Scientist: How does a binder satisfy the backbone of an exposed strand while also covering the aromatic and charged side chains around it? That is the problem at this site on a zinc metalloprotease from Legionella.

The target sequence: MKKKCIEIDGISIEITRKAIKNLNMRIYPPDGFVRVSAPFGLNEHFIHQFLQSKKDWIKEKKLQLQQRTPVSKNKLVTGESFYILGKRYRLLILSRAEQAEIKTKKDELCIYINAQTTEQQKQSLLDQWCKLHMTEKLPELIEKWSIIIGVKAKEWRIRKMKTRWGSCNVRAKRICLNLRLIHTPSLCMEYVLVHELVHLLEPSHNKRFYALMNKFMPEWKHYKQLLDSSSFL

The starting minibinder, 87 residues long: MFELNFSMKDFKKFFKKKFPLFKKLDSGLQSKKERKKDAKELVNAYLDFLKTIGFNTSEVRNSEELQKEQFEQLMETYAVLEEEEKQ

A model of the two together, with the target as the first chain:
Amino acid sequence: MKKKCIEIDGISIEITRKAIKNLNMRIYPPDGFVRVSAPFGLNEHFIHQFLQSKKDWIKEKKLQLQQRTPVSKNKLVTGESFYILGKRYRLLILSRAEQAEIKTKKDELCIYINAQTTEQQKQSLLDQWCKLHMTEKLPELIEKWSIIIGVKAKEWRIRKMKTRWGSCNVRAKRICLNLRLIHTPSLCMEYVLVHELVHLLEPSHNKRFYALMNKFMPEWKHYKQLLDSSSFL
Amino acid sequence: MFELNFSMKDFKKFFKKKFPLFKKLDSGLQSKKERKKDAKELVNAYLDFLKTIGFNTSEVRNSEELQKEQFEQLMETYAVLEEEEKQ
Repeated sequence: MKKKCIEIDGISIEITRKAIKNLNMRIYPPDGFVRVSAPFGLNEHFIHQFLQSKKDWIKEKKLQLQQRTPVSKNKLVTGESFYILGKRYRLLILSRAEQAEIKTKKDELCIYINAQTTEQQKQSLLDQWCKLHMTEKLPELIEKWSIIIGVKAKEWRIRKMKTRWGSCNVRAKRICLNLRLIHTPSLCMEYVLVHELVHLLEPSHNKRFYALMNKFMPEWKHYKQLLDSSSFL
Repeated sequence: MFELNFSMKDFKKFFKKKFPLFKKLDSGLQSKKERKKDAKELVNAYLDFLKTIGFNTSEVRNSEELQKEQFEQLMETYAVLEEEEKQ
């Protein structure tokens, strides 16, 4: 289970040795994190040769992923890009006499307002729409990860949180996820979910907790760093 | 996520073909001269195999240190593959 990092043309690549027959390289969203799984019998010298031969492919794929990088909290103006769990919408602010509402059309998020709609009401409508969509996505992910990890929360909730991305009340077996995760890459949200579910096995951030995180989501540190460096909170 | 899988075509076949040589080296019954000769034969055969699938082997062929590292990795791989066969 030894991990080693190398650098090629400014690109950091993590190499893990496994009892496998093939070289496997994966490039993860959103920023293009690169991991290689290599057979034990392939010397690092040859792994380096392989990576050099594929460096243009690596650069191309990392560039493609950068086009999907999430943005900071939006100003709610027409033409703006608005991200929901990695899906890009173009925001359209539309006036009409009817009640305010939000509708989606393909790749457009239409916010219908009237003369009475305040900026605060527009933001509240968007928050409710976001909460609804996060609520629709989470049950499947919670079921998936609950099975993988071998735990079941009694309860889960979505809340706006000021200082943290999630929480776990171990005694109540209740997890809570920050509503603002909906604007982050979906793997960042999955990381937070896994983190809070693992607390049902190990309440403290000790060596056992991180061993469990490494087991269930080996790339977790990358997504933690992405969340820590962002201005989403 | 993007994935690229490079097939080490005939990798398993190479180990299978050289199984008797691996077994001999793993036995602990060789003299030091026999072991050194057989280890070099194994490494050279493996480098020949790697060359057929597109690797440049010149630097390793010219370095006893890299050849020694390669031999050790081959014996580690054999042990893993042998354990898998036993189930």

Colleague: The binder pairs its own strand with the target's, with Phe2, Leu4 and Phe6 making backbone hydrogen bonds to target Ile27, Met25 and Leu23. Its helices cover the target loop around Gly41 and the helix bearing Phe46. All structures and binding effects here are computed estimates, untested by experiment.

Scientist: What happens with F11I in the binder's first helix and E84N in its fourth?

Colleague: Predicted binding is about the same, so the starting design remains our baseline. Ile11 rests against target Pro39 just as Phe11 does, suggesting that this contact needs no ring. Glu84 only grazes target Ala19, and Asn84 has no stable partner.

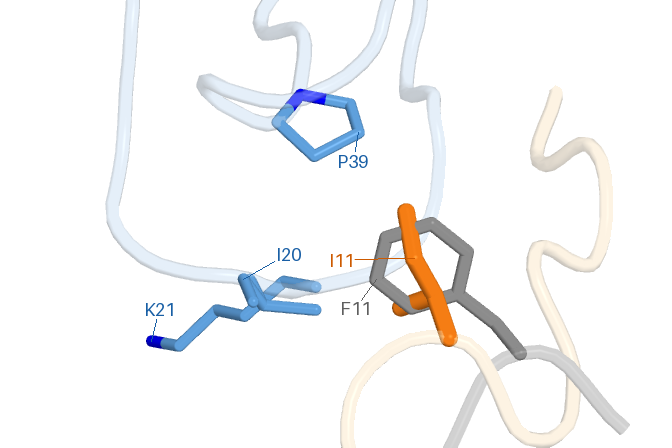
F11I near target Ile20, Lys21 and Pro39, with the old side chain gray, the new one orange and target residues blue. Only one of the repeated predictions is pictured each time, with dashes for its possible hydrogen bonds; the text goes by what most predictions agree on, which may be fewer bonds.

Scientist: And E3R in the strand, with F55E in a loop?

Colleague: The calculation disfavors that design. In the baseline, Glu3 hydrogen-bonds to target Asn24 and forms a salt bridge with Arg26, while Phe55 covers target Leu42 and Phe46. The variant has no reliable pose, so I can only infer that arginine repels Arg26, or that glutamate suits the hydrophobic patch poorly.

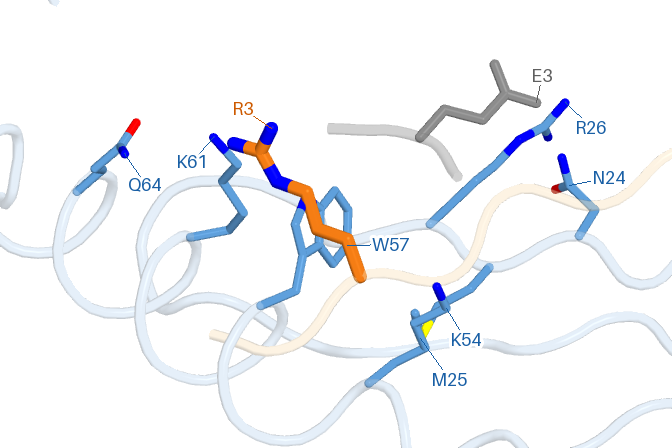
E3R overlaid on the baseline pose, near target Asn24, Met25 and Arg26.

Scientist: What about E59A in the third helix and Q73E in the fourth?

Colleague: They leave predicted binding essentially unchanged. Ala59 gives up the hydrogen bond to target His45. Glu73 still lies against target Gly41 and Asn43, but trades glutamine's hydrogen bond to Asn43 for a salt bridge with Arg17. Binder Leu4 also loses contact with target Phe50. The gains and losses may cancel, and neither substitution is kept.

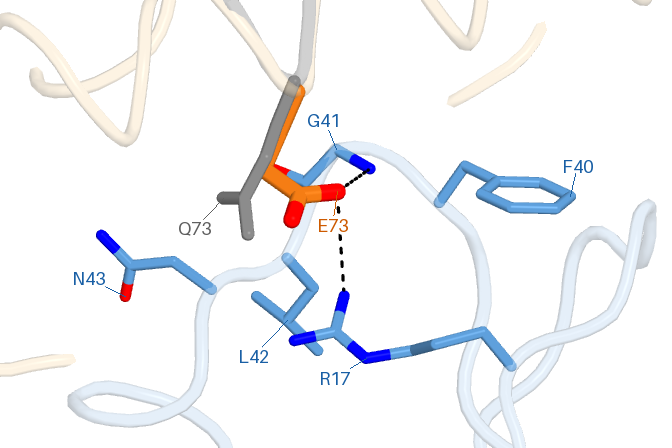
Q73E beside target Arg17, Gly41 and Asn43.

Scientist: Suppose we shorten two side chains, with E3D and F11V.

Colleague: The calculation has no real preference, and the baseline stays. Asp3 keeps the salt bridge to target Arg26 but no longer reaches Asn24. Position 11 moves from target Pro39 to Lys21. Elsewhere, binder Asn5 gains a hydrogen bond to target Asn22, while binder Val80 comes away from target Phe40.

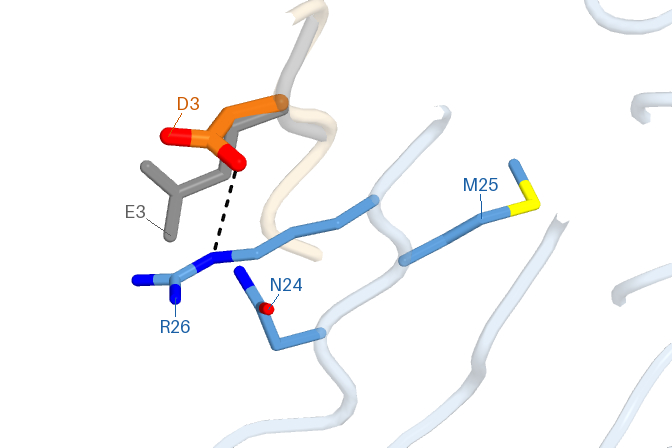
E3D beside target Asn24, Met25 and Arg26.

Scientist: What if E3D comes with its strand neighbor, F2L?

Colleague: That design is predicted to bind far worse. The baseline's Phe2 nestles against Trp57, Lys61, Gln64 and Leu65 on a target helix. The variant cannot be placed with confidence, but since Asp3 is tolerated alongside Val11, suspicion falls on leucine, which may cover that surface less fully than a ring.

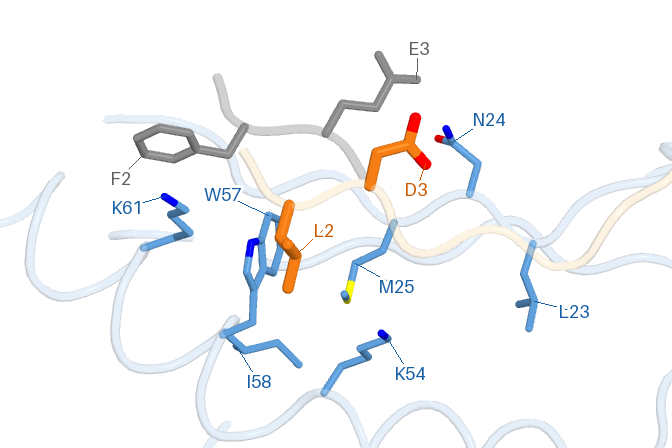
F2L and E3D superimposed on the baseline pose, with target Asn24, Trp57 and Lys61.

Scientist: And F2L with E3R?

Colleague: It too is strongly disfavored by the calculation. No dependable pose emerges. The pair removes the Phe2 ring and puts a positive charge where Glu3 meets target Arg26, and either could unsettle this end of the strand.

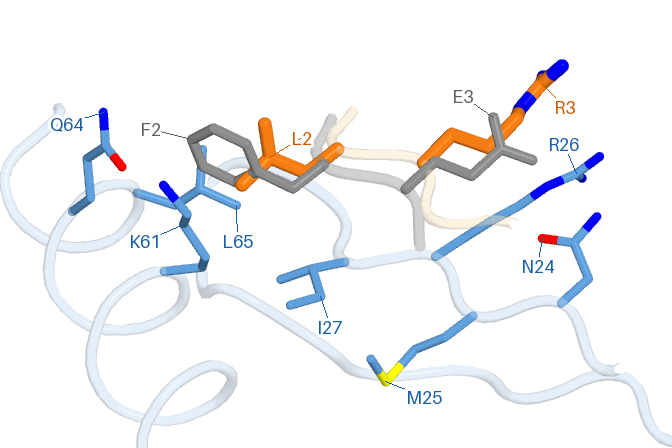
F2L and E3R with target Arg26, Ile27, Lys61 and Leu65.

Scientist: How does F11Q fare with T57F, in the third helix?

Colleague: Worse binding is predicted. In the baseline, Phe11 touches target Pro39 and Thr57 touches target Phe46. Glutamine may be too polar for the former contact, or phenylalanine too bulky for the latter, but the variant's placement is too uncertain to tell.

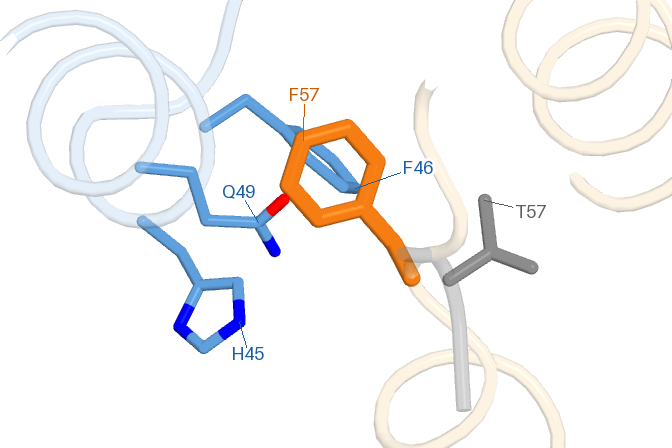
T57F laid onto the baseline pose, near target His45, Phe46 and Gln49.

Scientist: Back on the strand, what do F2L and E3L do?

Colleague: The pair is disfavored by the calculation, though less severely than the other F2L designs. Leu3 can reproduce neither the salt bridge nor the side-chain hydrogen bond of Glu3, and with no trustworthy pose the milder setback goes unexplained. These designs point toward keeping Phe2, although none changes it alone.

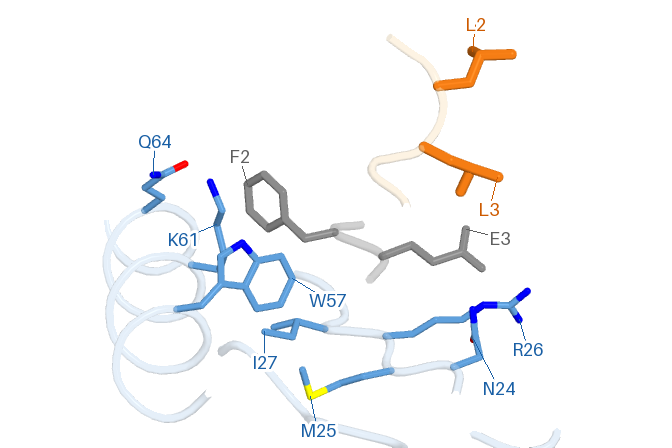
F2L and E3L overlaid on the baseline pose, near target Asn24, Arg26 and Trp57.

Scientist: What about S7A in the strand and V80F in the fourth helix?

Colleague: This design is predicted to bind better and becomes the baseline. Position 7 only brushes target Asn22, before and after. Val80 leans on target Phe40, whereas Phe80 reaches Ala19 in another target loop. The larger side chain may provide useful nonpolar contact, but the credit cannot be divided between the substitutions.

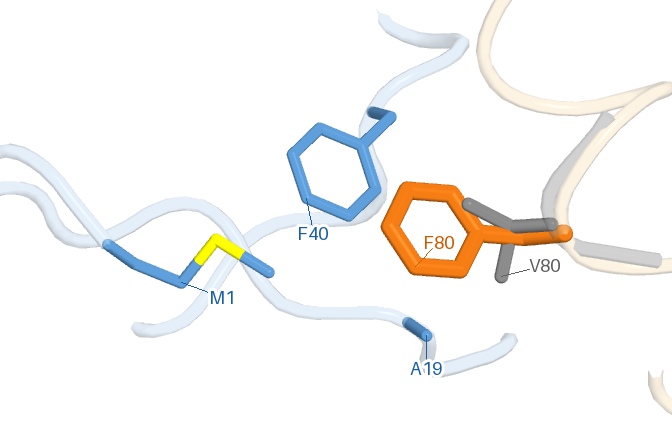
V80F near target Ala19 and Phe40, with the old binder laid onto the new pose.

Scientist: From that baseline, what follows from Q73R and L74F, both in the fourth helix?

Colleague: The prediction is for worse binding. Gln73 in this baseline hydrogen-bonds to the backbone of target Asn43. Arg73 bonds to that of Phe40 instead and lies against target Arg17, where like charges may repel. Phe74 adds only a faint touch on target Gly41 where leucine has no steady contact, and binder Phe55 loses target Leu42.

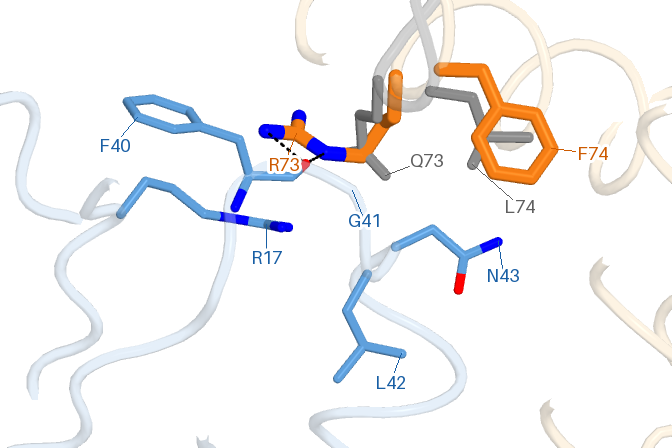
Q73R and L74F near target Arg17, Phe40, Gly41 and Asn43.

Scientist: And Q70K with T77L, along the same helix?

Colleague: The calculation strongly disfavors them. Gln70 and Thr77 both hydrogen-bond to the backbone of target Gly41. Leucine's side chain cannot do so, and lysine brings a charge and a different reach. Changing both may loosen the hold on that loop, though there is no reliable pose to show it.

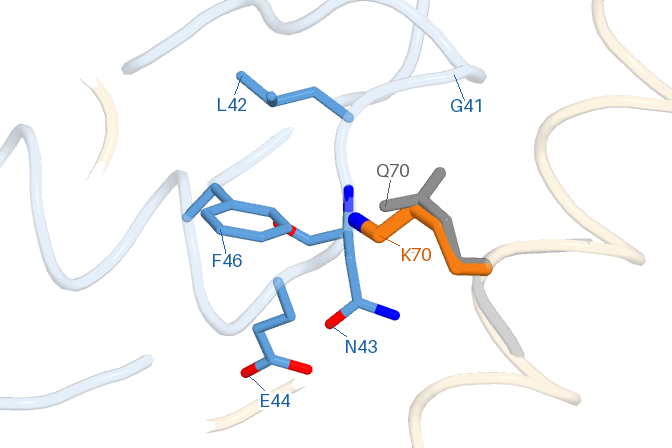
Q70K superimposed on the baseline pose, near target Gly41, Leu42 and Asn43.

Scientist: How about E3D with M8F, in the loop after the binder's strand?

Colleague: Predicted binding is far worse. Met8 makes a backbone hydrogen bond to target Asn22 and fits against Pro39 and Leu42. The variant's arrangement is uncertain, but given the earlier tolerance of Asp3, I suspect that a rigid ring fits poorly in place of flexible methionine.

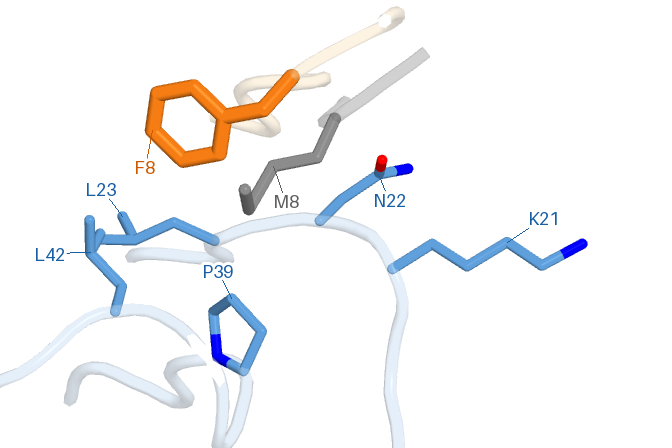
M8F with target Asn22, Pro39 and Leu42.

Scientist: What if the fourth helix takes L66P and the reversion F80V?

Colleague: The design is neither favored nor disfavored by the calculation, so the baseline keeps Leu66 and Phe80. Position 66 just skims target Asn43 either way, and Val80 returns from target Ala19 to Phe40. That cautions against attributing the earlier gain to Phe80 alone.

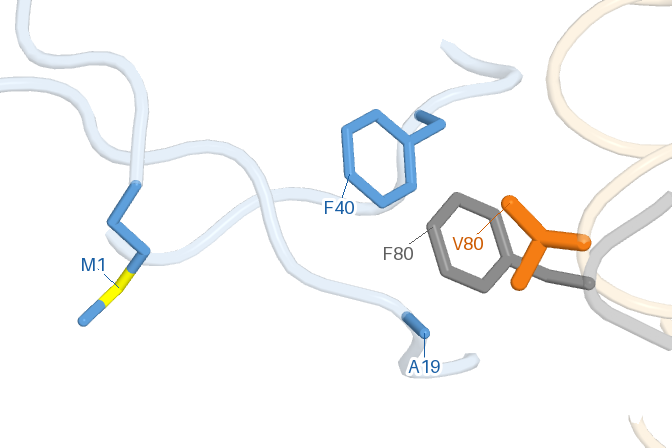
F80V near target Ala19 and Phe40.

Scientist: And F6I in the strand, with Q70W?

Colleague: That combination is predicted to bind far worse. Phe6 lies against target Leu23 and Phe50, and isoleucine may fill that space less well. Tryptophan might crowd target Gly41, where Gln70 makes its hydrogen bond. Lacking a credible pose, both explanations are inferences.

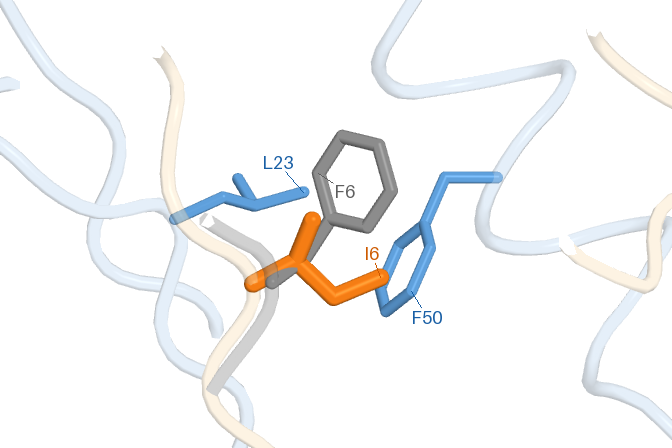
F6I with target Leu23 and Phe50.

Scientist: What does F11V do together with T77L?

Colleague: This design is strongly favored by the calculation, and both substitutions are kept. Leu77 gives up threonine's hydrogen bond to target Gly41 and settles against Ile20, Phe40 and Gly41, spanning two target loops. Position 11 again moves from target Pro39 to Lys21. Binder Met8 now touches Lys21 and pairs with its backbone, replacing the bond to target Asn22. Binder Asn5 gains a hydrogen bond to Asn22, while Gln73 loses its bond to the target's Asn43 backbone.

Nonpolar burial and longer backbone pairing plausibly explain the gain, but neither substitution is isolated. T77L is strongly disfavored alongside Q70K, which suggests that the lysine is the trouble there, or that Leu77 needs Val11.

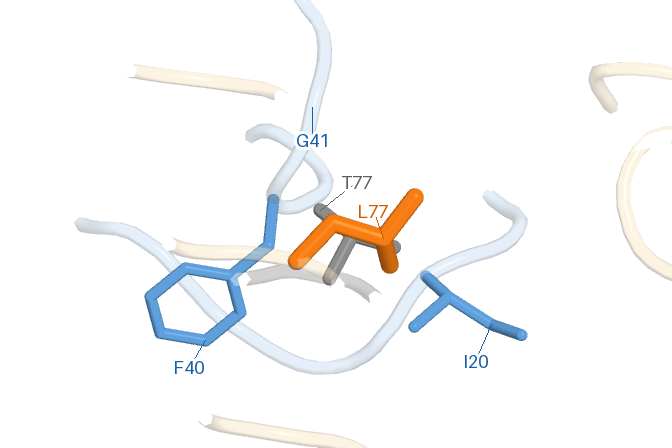
T77L beside target Ile20, Phe40 and Gly41.

Scientist: Which design comes out best overall?

Colleague: That last one, carrying S7A, F11V, T77L and V80F. It is predicted to bind far better than the start, with a confidently modeled interface.

Its sequence: MFELNFAMKDVKKFFKKKFPLFKKLDSGLQSKKERKKDAKELVNAYLDFLKTIGFNTSEVRNSEELQKEQFEQLMELYAFLEEEEKQ

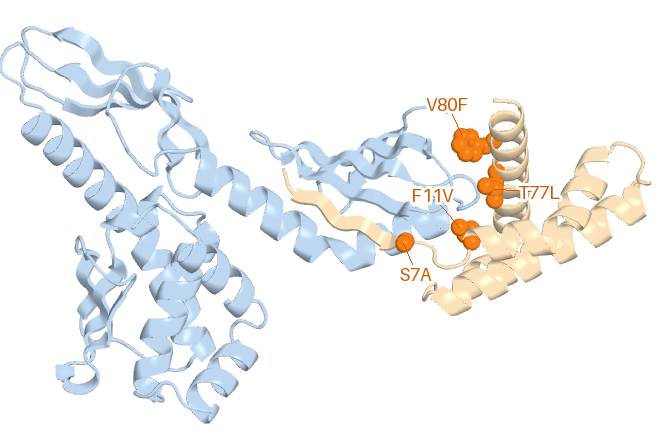
The final complex, with the target pale blue, the binder pale orange and side chains that differ from the start as orange spheres.

Scientist: So what does this target want from a binder?

Colleague: The predictions favor a paired strand with aromatic Phe2 and Phe6, hydrophobic Leu4, and an acid at position 3 facing target Arg26. Beyond it, they favor flexible Met8 and compact Val11 against target Lys21, together with nonpolar Leu77 over target Ile20 and Phe40. Binder Leu50 and Phe55 cover target Leu42 and Phe46, while neutral, polar Gln70 and Gln73 hydrogen-bond to the target's Gly41 loop. Positions 59, 66, 80 and 84 appear more forgiving.

The predictions argue against removing the rings at 2 and 6, adding rings at 8, 57 or 70, placing an acid at 55, or putting positive charge at 3, 70 or 73. Each of those warnings is inferred from substitutions made in pairs.